The site on this STAS/SEC14 domain-containing protein posed a mixed chemical problem. Loops rich in aspartate and glutamate lie beside strands bearing nonpolar side chains, so an antibody Fv had to cover a surface where some groups shed water readily and others are costly to bury.

Target: MTIELKPVKIDTGSPDEEGRLAFAGDRLVAVLVLLSDEHAEAGKWFLEAGFGKLNVRPEPVFRDLAEASRWIEAQLKRALF

Starting Fv: VH: QVQLVQSGAEVKKPGASVKVSCKGSGYNFAVEIMHWVRQAPGQRLEWIGEIHPGKGLIKYNQKFKGRVTLTVDISASTAYMELSSLRSEDTAVYYCARLVYDKATKNSYLIWGQGTLVTVSS VL: DVVMTQSPLSLPVTPGEPASISCRSSQSLVNSKGKTKLNWYLQKPGQSPQLLIYGVSNRFSGVPDRFSGSGSGTDFTLKISRVEAEDVGVYYCMQNRQAPPTFGQGTKVEIK

Co-folded model of the target and the binder:
Amino acid sequence: MTIELKPVKIDTGSPDEEGRLAFAGDRLVAVLVLLSDEHAEAGKWFLEAGFGKLNVRPEPVFRDLAEASRWIEAQLKRALF
Amino acid sequence: QVQLVQSGAEVKKPGASVKVSCKGSGYNFAVEIMHWVRQAPGQRLEWIGEIHPGKGLIKYNQKFKGRVTLTVDISASTAYMELSSLRSEDTAVYYCARLVYDKATKNSYLIWGQGTLVTVSS
Amino acid sequence: DVVMTQSPLSLPVTPGEPASISCRSSQSLVNSKGKTKLNWYLQKPGQSPQLLIYGVSNRFSGVPDRFSGSGSGTDFTLKISRVEAEDVGVYYCMQNRQAPPTFGQGTKVEIK
Repeated sequence: MTIELKPVKIDTGSPDEEGRLAFAGDRLVAVLVLLSDEHAEAGKWFLEAGFGKLNVRPEPVFRDLAEASRWIEAQLKRALF
Repeated sequence: QVQLVQSGAEVKKPGASVKVSCKGSGYNFAVEIMHWVRQAPGQRLEWIGEIHPGKGLIKYNQKFKGRVTLTVDISASTAYMELSSLRSEDTAVYYCARLVYDKATKNSYLIWGQGTLVTVSS
Repeated sequence: DVVMTQSPLSLPVTPGEPASISCRSSQSLVNSKGKTKLNWYLQKPGQSPQLLIYGVSNRFSGVPDRFSGSGSGTDFTLKISRVEAEDVGVYYCMQNRQAPPTFGQGTKVEIK
């Protein structure tokens, strides 16, 4: 399956406003947010929300969107059993 | 009204631990980074670490790594700083400070709690 | 870490006269969106630090207009046009361009 990322602004109440909606086909599976300058991990992507298999704790941080997409694909391919 | 209220002063012996609380009210506790900073008598401000309550992201000043633990209780809007293996040089006023984002200027600034004096003496 | 250097470290003043505090950073405080991440705080005797100026030149709510901030890149200045007795304390510059946030050494302002 191919993950499509749609740019979005997220009203977080903080500078972490740049986001991506992650779609598998027509289904929203995750929301990613760019960590602003204020974070020690500034410029990385945080799993703001994960649905179903992606609802994991602690929420991961990704170096870039390519790493985030690969991680999402891997999680969705995991066997449910 | 917006405020940060810290726990009261503490007197500790060397080798003990202290846990300072910082209760936030009047704002969305989960979205603002909380910083911890201390000031020994007559000394500079010294950063201890930061915690993002909602994201759970934590960073420590390496000077304190292994001795400091930052936690939050989101349901109580309270942040905690625990410092273990206390020494006399840990005597200081300990501050929590919330990082506020001003959307109009796209700048952020700290708003500070009242401070908690921790005295470490034999 | 970004090093913040203040001068002078001690500033005795006469009430009614101007005061100026300098702050230098070891690297530019301008972020990728063109915002300069430099703030000024005052710690009055026995109190926690209070915000005076953020983003170089923006006065915080309730801060008198005798306080002003200026500068760019790595060099910044806080000015008090006419010092009053309640202005005594230690002034700090702080950068929030790059974690961890870092502070200057402080400038102690006191009345002669």

Nothing was measured in the laboratory; the structures and the effect of each change were all computed predictions. Numbering is sequential along each chain. Binder residues are marked VH or VL, and unmarked residues belong to the target. Each mutant was made from, and compared with, the best design so far, called the parent.

## Mutant 1

After VH E50->L, the binder was predicted to hold the target about as tightly as the parent did. The glutamate had grazed E38, H39 and A40, and leucine stayed marginal. Removing an acid near E38 might have helped, but nearby shifts were mixed: VH Y101 and VH K103 engaged E17 and D11, while VL N31 and VL A99 released D37 and A40. The change was not kept.

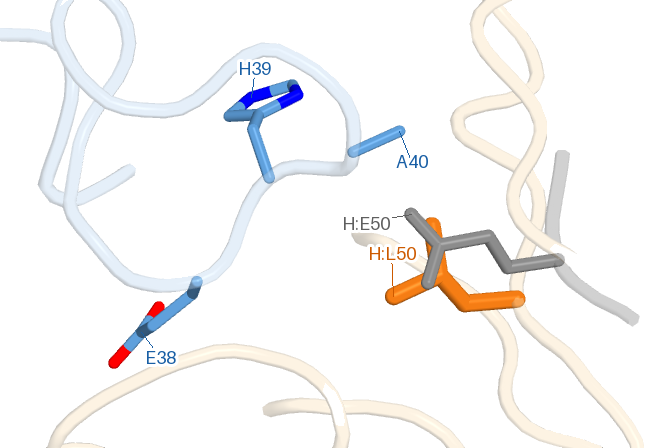
VH E50->L beside E38, H39 and A40, with the old side chain gray, the new one orange and target residues blue. Each close-up shows one of several predicted models, with close polar atoms joined by dashes; the text follows the consensus of the predictions, so the two can differ.

## Mutant 2

With VH K103->Y, predicted binding rose relative to the parent. The lysine in CDR-H3 had only brushed D11 and E17, whereas tyrosine hydrogen-bonded to the S14 backbone, and VH V31 gained packing against G13. A neutral ring able to reach the loop apparently served better than a poorly paired charge. The change was carried forward.

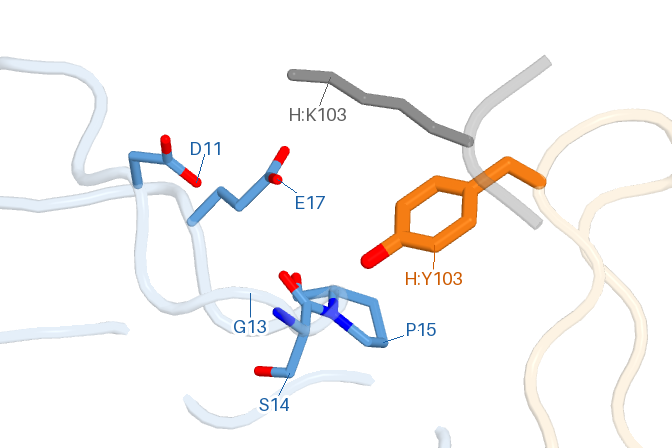
VH K103->Y with D11, G13, S14, P15 and E17.

## Mutant 3

Engineered into the parent, VH H52->T and VH K55->R tightened modelled binding. In CDR-H2, the smaller threonine largely gave up histidine's packing on H39. Arginine kept lysine's salt bridges to D16 and E48 and its contact with F46, but left L35 and H39. Its broad guanidinium group may suit the paired carboxylates, although the contacts did not clearly explain the gain and neither change was tested alone. Both were kept.

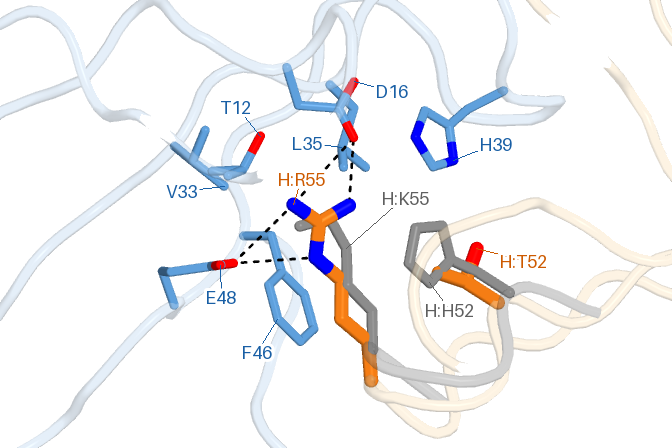
VH K55->R and VH H52->T near D16, H39, F46 and E48.

## Mutant 4

The combination of VH V31->I, VH K59->Y, VH L99->N and VL N96->R was a predicted improvement. Isoleucine in CDR-H1 rested on G13 where valine had met S14, and tyrosine in CDR-H2 covered E41 as well as A40. Asparagine in CDR-H3 replaced nonpolar contact with a hydrogen bond to E38, which the CDR-L3 arginine just reached. More polar surroundings for E38 plausibly helped, but no single change could be credited. All four entered the parent.

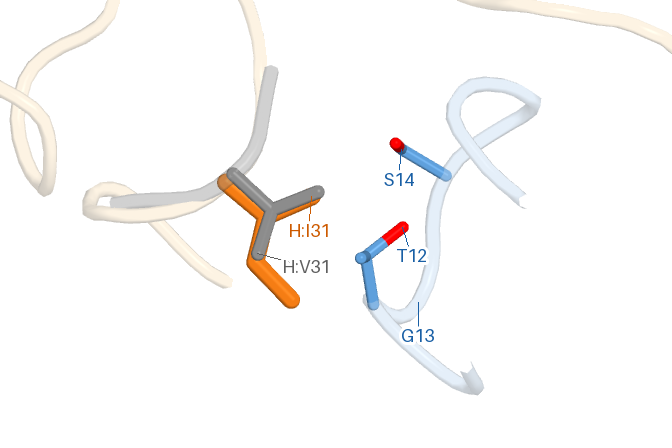
VH V31->I beside T12, G13 and S14.

## Mutant 5

There was reason to expect weaker binding from VH I31->L with VH T52->E. Leucine only skimmed T12 and G13, losing isoleucine's packing. Glutamate, replacing a threonine at the edge of H39, put a negative charge close to D16. Repulsion and poorer fit may both have contributed, and the parent stood.

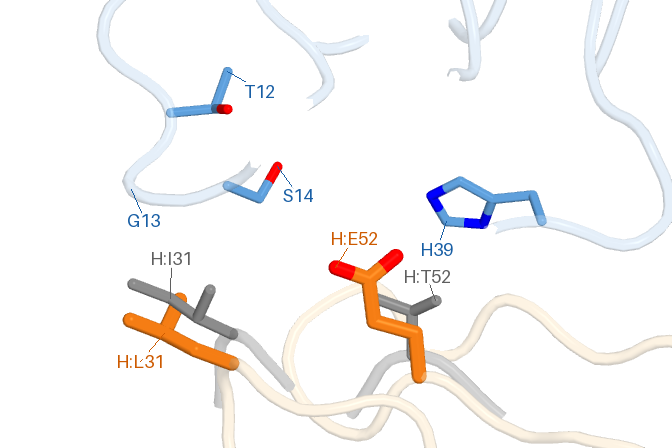
VH I31->L and VH T52->E with T12, G13, S14 and H39.

## Mutant 6

After VH R55->K and VH Y103->I, the modelled binder held the target more loosely than the parent did. Lysine preserved the bridges to D16 and E48, but isoleucine lost the tyrosine's contact with the S14 loop, which was only light in this parent. VH L57 also came off F46. These packing losses may explain the decline, and neither change was kept.

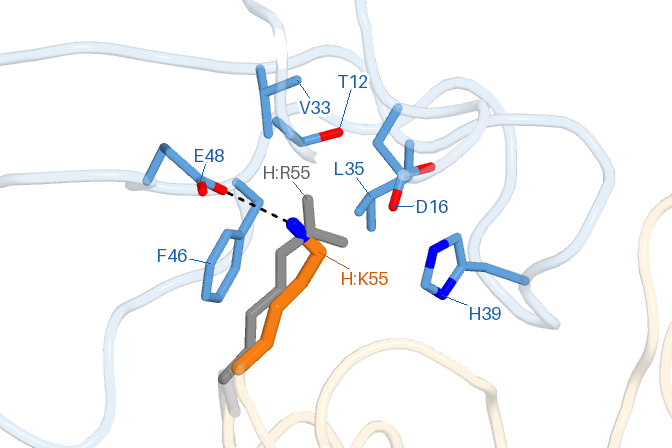
VH R55->K near D16, F46 and E48.

## Mutant 7

With VH I31->L, VH Y59->K, VH N99->L and VH Y103->K, predicted binding fell far below the parent's. VH L31 and VH K59 kept their predecessors' partners, but VH L99 could not hydrogen-bond to E38 and VH K103 made no lasting contact. A new salt bridge from VL R96 to E38 evidently did not compensate. The set, which reversed three earlier changes, was discarded.

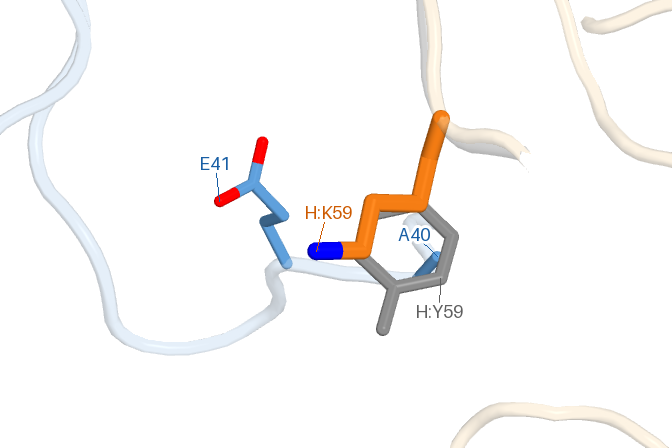
VH Y59->K beside A40 and E41.

## Mutant 8

Introduced alone, VH L57->S greatly loosened modelled binding. This CDR-H2 leucine had spanned L35 and F46 on the target's strands. Serine reached only F46, and neighbouring VH R55 shifted from F46 to T12. A small polar side chain probably left the hydrophobic patch poorly covered, and leucine was retained.

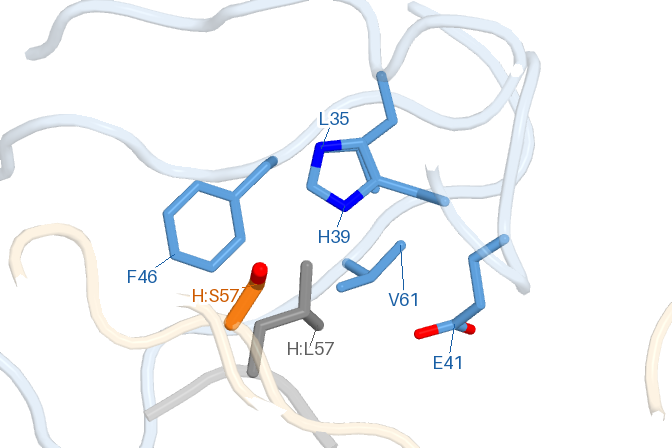
VH L57->S with L35, H39, E41, F46 and V61.

## Mutant 9

Together, VH T52->H, VH Y59->K, VH N99->L and VH Y103->W were a predicted setback. Histidine regained packing on H39, and tryptophan lay against S14, P15 and E17 more fully than tyrosine had. However, lysine lost E41 and leucine lost the hydrogen bond to E38, although VL R96 bridged to that acid. The added contacts apparently did not offset the losses, and the parent remained.

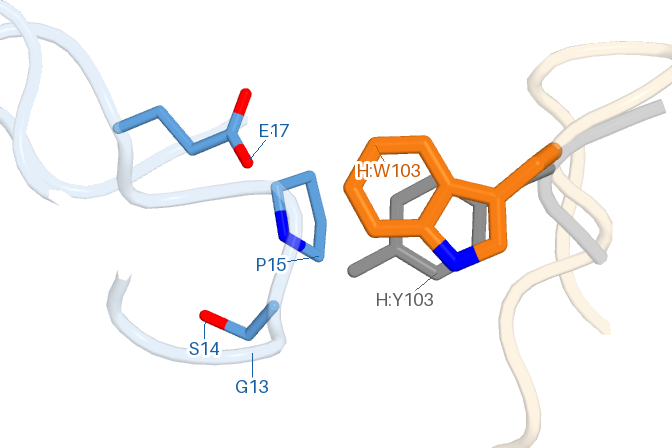
VH Y103->W beside G13, S14, P15 and E17.

## Mutant 10

VH N99->S was expected to make binding neither stronger nor weaker. The shorter serine lost asparagine's hydrogen bond to E38, while VL R96 formed a salt bridge there. One polar partner may have substituted for another, suggesting that this particular hydrogen bond was dispensable. The parent kept its asparagine.

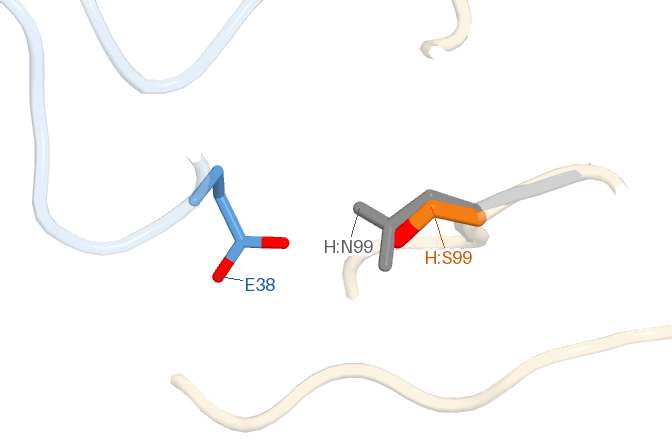
VH N99->S beside E38.

## Mutant 11

After VH I33->P, VH R55->Y, VH Y103->K and VH A104->V, the predicted hold on the target was far looser than the parent's. Proline in CDR-H1 largely withdrew from E38 and H39, and the bridge from VL K37 to E38 disappeared. VH Y55 packed broadly and hydrogen-bonded to D16 but, being neutral, formed no salt bridges with D16 or E48. VH K103 left the S14 loop, and VH position 104 stayed out of steady contact. Lost charge pairing was a plausible contributor, and nothing was kept.

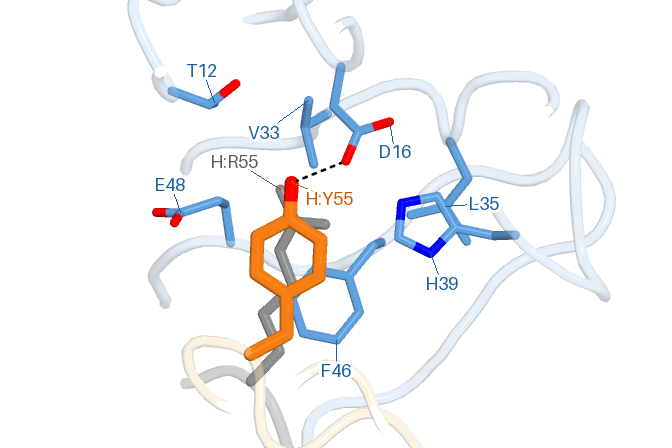
VH R55->Y with D16, L35, H39, F46 and E48.

## Mutant 12

With VH L57->R, VH N99->H, VH Y103->L and VH S108->R, computed binding dropped sharply against the parent. The complex could not be modelled reliably, so the new contacts were unknown. The changes put a charge in place of the leucine covering L35 and F46 and enlarged both VH side chains that had hydrogen-bonded to E38, any of which could have spoiled the fit. The mutant was dropped.

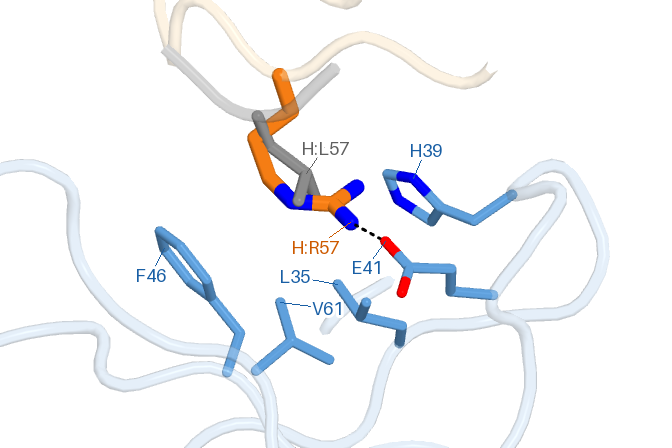
VH L57->R with L35, H39, E41, F46 and V61.

## Mutant 13

Built into the parent, VH R55->K and VH Y101->I loosened predicted binding. Lysine kept arginine's partners, and isoleucine in CDR-H3 still lay against P15 and E38, so the direct contacts did not explain the result. Elsewhere VL K37 lost its salt bridge to E38, which may have mattered. Neither change was adopted.

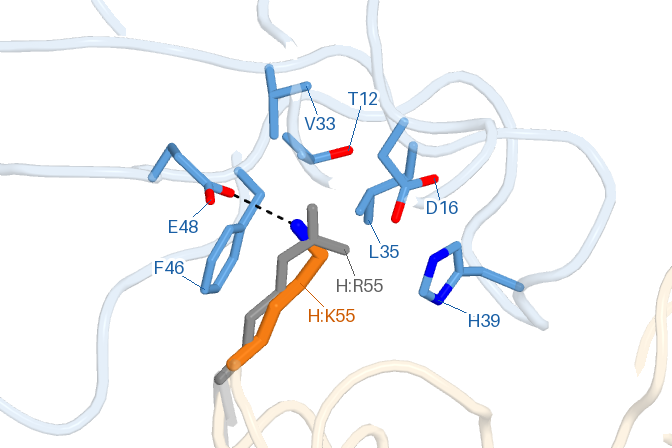
VH R55->K beside D16, L35, F46 and E48.

## Mutant 14

The set VH L57->F, VH Y59->N, VH Y103->N and VL A99->L was a large predicted setback. No dependable binding arrangement emerged. In the parent, these positions had met L35 and F46, A40 and E41, and the S14 loop. Enlarging two nonpolar side chains while removing two rings may have upset the shape match, but the cause remained unresolved. The parent was unchanged.

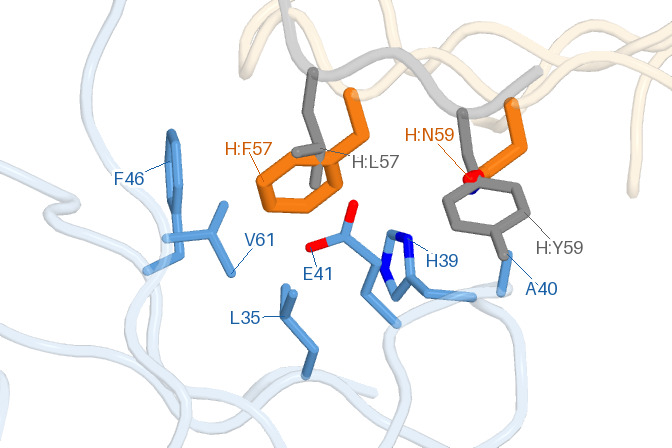
VH L57->F and VH Y59->N with L35, A40, E41 and F46.

## Mutant 15

There was reason to expect that VL N31->M with VL R96->D weakened binding. Methionine in CDR-L1 touched D37 without asparagine's hydrogen bond, and aspartate lost arginine's slight contact with E38. VL K35 and VL K37 gained salt bridges to D37, but reversing a positive charge near this acidic loop may have cost more. Both changes were set aside.

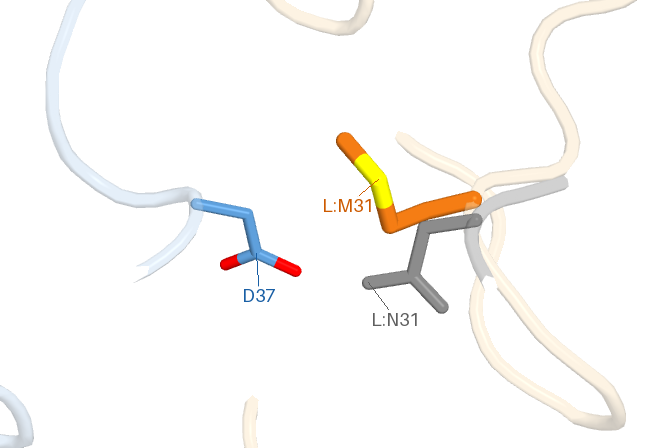
VL N31->M beside D37.

## Mutant 16

After VH I31->L, VH R55->S, VH Y101->F and VH Y103->F, the binder was predicted to grip far more loosely than the parent. VH L31 and VH F101 kept the existing packing, and VH F103 settled against S14. Serine still met F46 but lost the salt bridges to D16 and E48, the likeliest of several possible causes. None of the changes was retained.

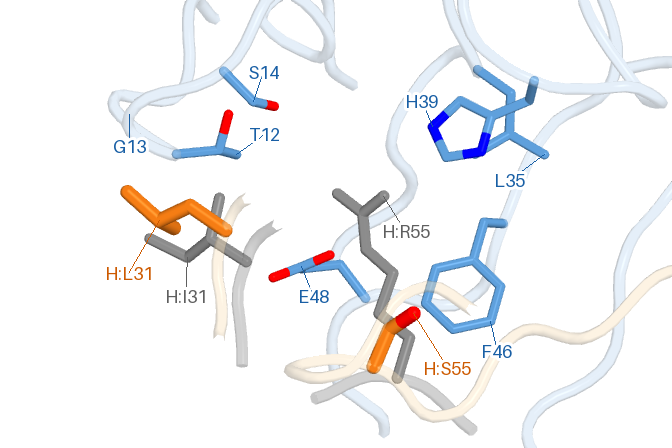
VH R55->S and VH I31->L with G13, S14, F46 and E48.

## Mutant 17

With VH I58->V and VL N31->S, predicted binding was level with the parent's. Valine in CDR-H2, like isoleucine, only skirted E41. Serine gave up the hydrogen bond to D37, and VL K37 lost its bridge to E38, suggesting that neither interaction was essential. The parent was kept.

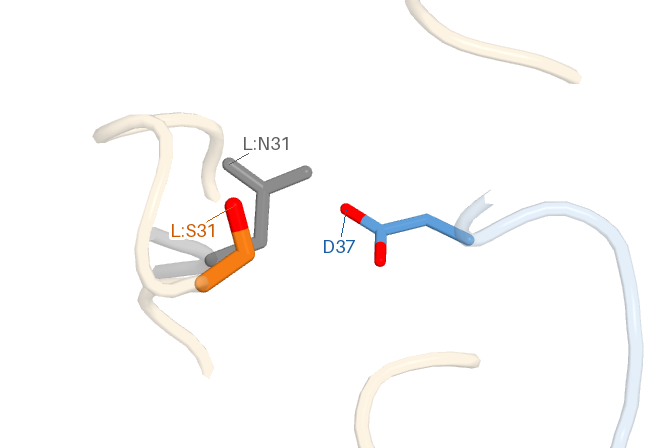
VL N31->S beside D37.

## Mutant 18

Engineered into the parent alone, VH R55->V greatly loosened predicted binding. Valine maintained contact with F46 but had neither the length nor the charge to pair with D16 and E48, and new packing of VH L57 on H39 did not rescue it. This supported the inference that those salt bridges were central. Arginine was retained.

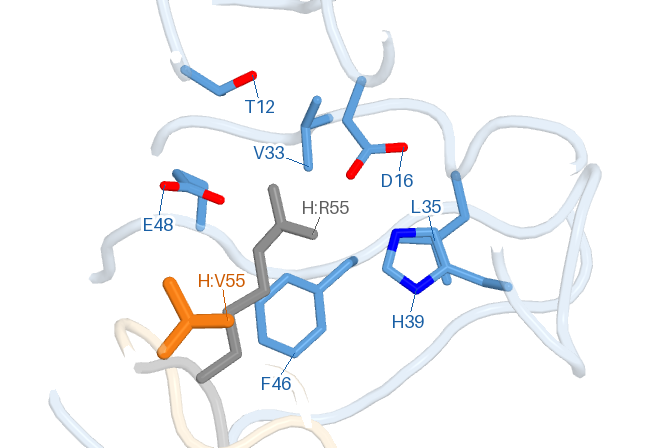
VH R55->V near D16, F46 and E48.

## The resulting design

Mutant 4 was the best design overall, with predicted binding far better than the starting Fv's and a confidently modelled interface. It carried VH V31->I, VH H52->T, VH K55->R, VH K59->Y, VH L99->N, VH K103->Y and VL N96->R.

Final Fv: VH: QVQLVQSGAEVKKPGASVKVSCKGSGYNFAIEIMHWVRQAPGQRLEWIGEITPGRGLIYYNQKFKGRVTLTVDISASTAYMELSSLRSEDTAVYYCARNVYDYATKNSYLIWGQGTLVTVSS VL: DVVMTQSPLSLPVTPGEPASISCRSSQSLVNSKGKTKLNWYLQKPGQSPQLLIYGVSNRFSGVPDRFSGSGSGTDFTLKISRVEAEDVGVYYCMQRRQAPPTFGQGTKVEIK

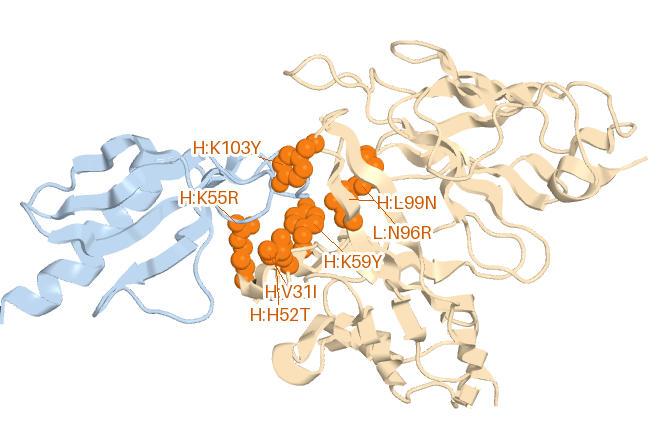
The whole final complex, with the target pale blue, the binder pale orange and side chains that differ from the start as orange spheres.

The predictions most clearly favored two features of CDR-H2: a long cation at VH 55 to pair with D16 and E48, and a hydrophobic leucine at VH 57 to cover L35 and F46. Designs with arginine at VH 55 outperformed those with lysine in each direct comparison, though other changes always accompanied the swap. At VH 103, beside the S14 loop, tyrosine was favored over lysine; other replacements appeared only in combinations, all of which fared worse.

Around E38, the favored design combined packing from VH I33 and VH Y101 with polar partners at VH N99, VH S108 and VL K37, and serine served about equally at VH 99. VH I31 on G13, VH Y59 on A40 and E41, and VL R96 near E38 were supported only as part of a group. The predictions argued against short, uncharged residues at VH 55 and a small polar one at VH 57 and, less certainly, against new acids at VH 52 or VL 96, close to the target's own carboxylates.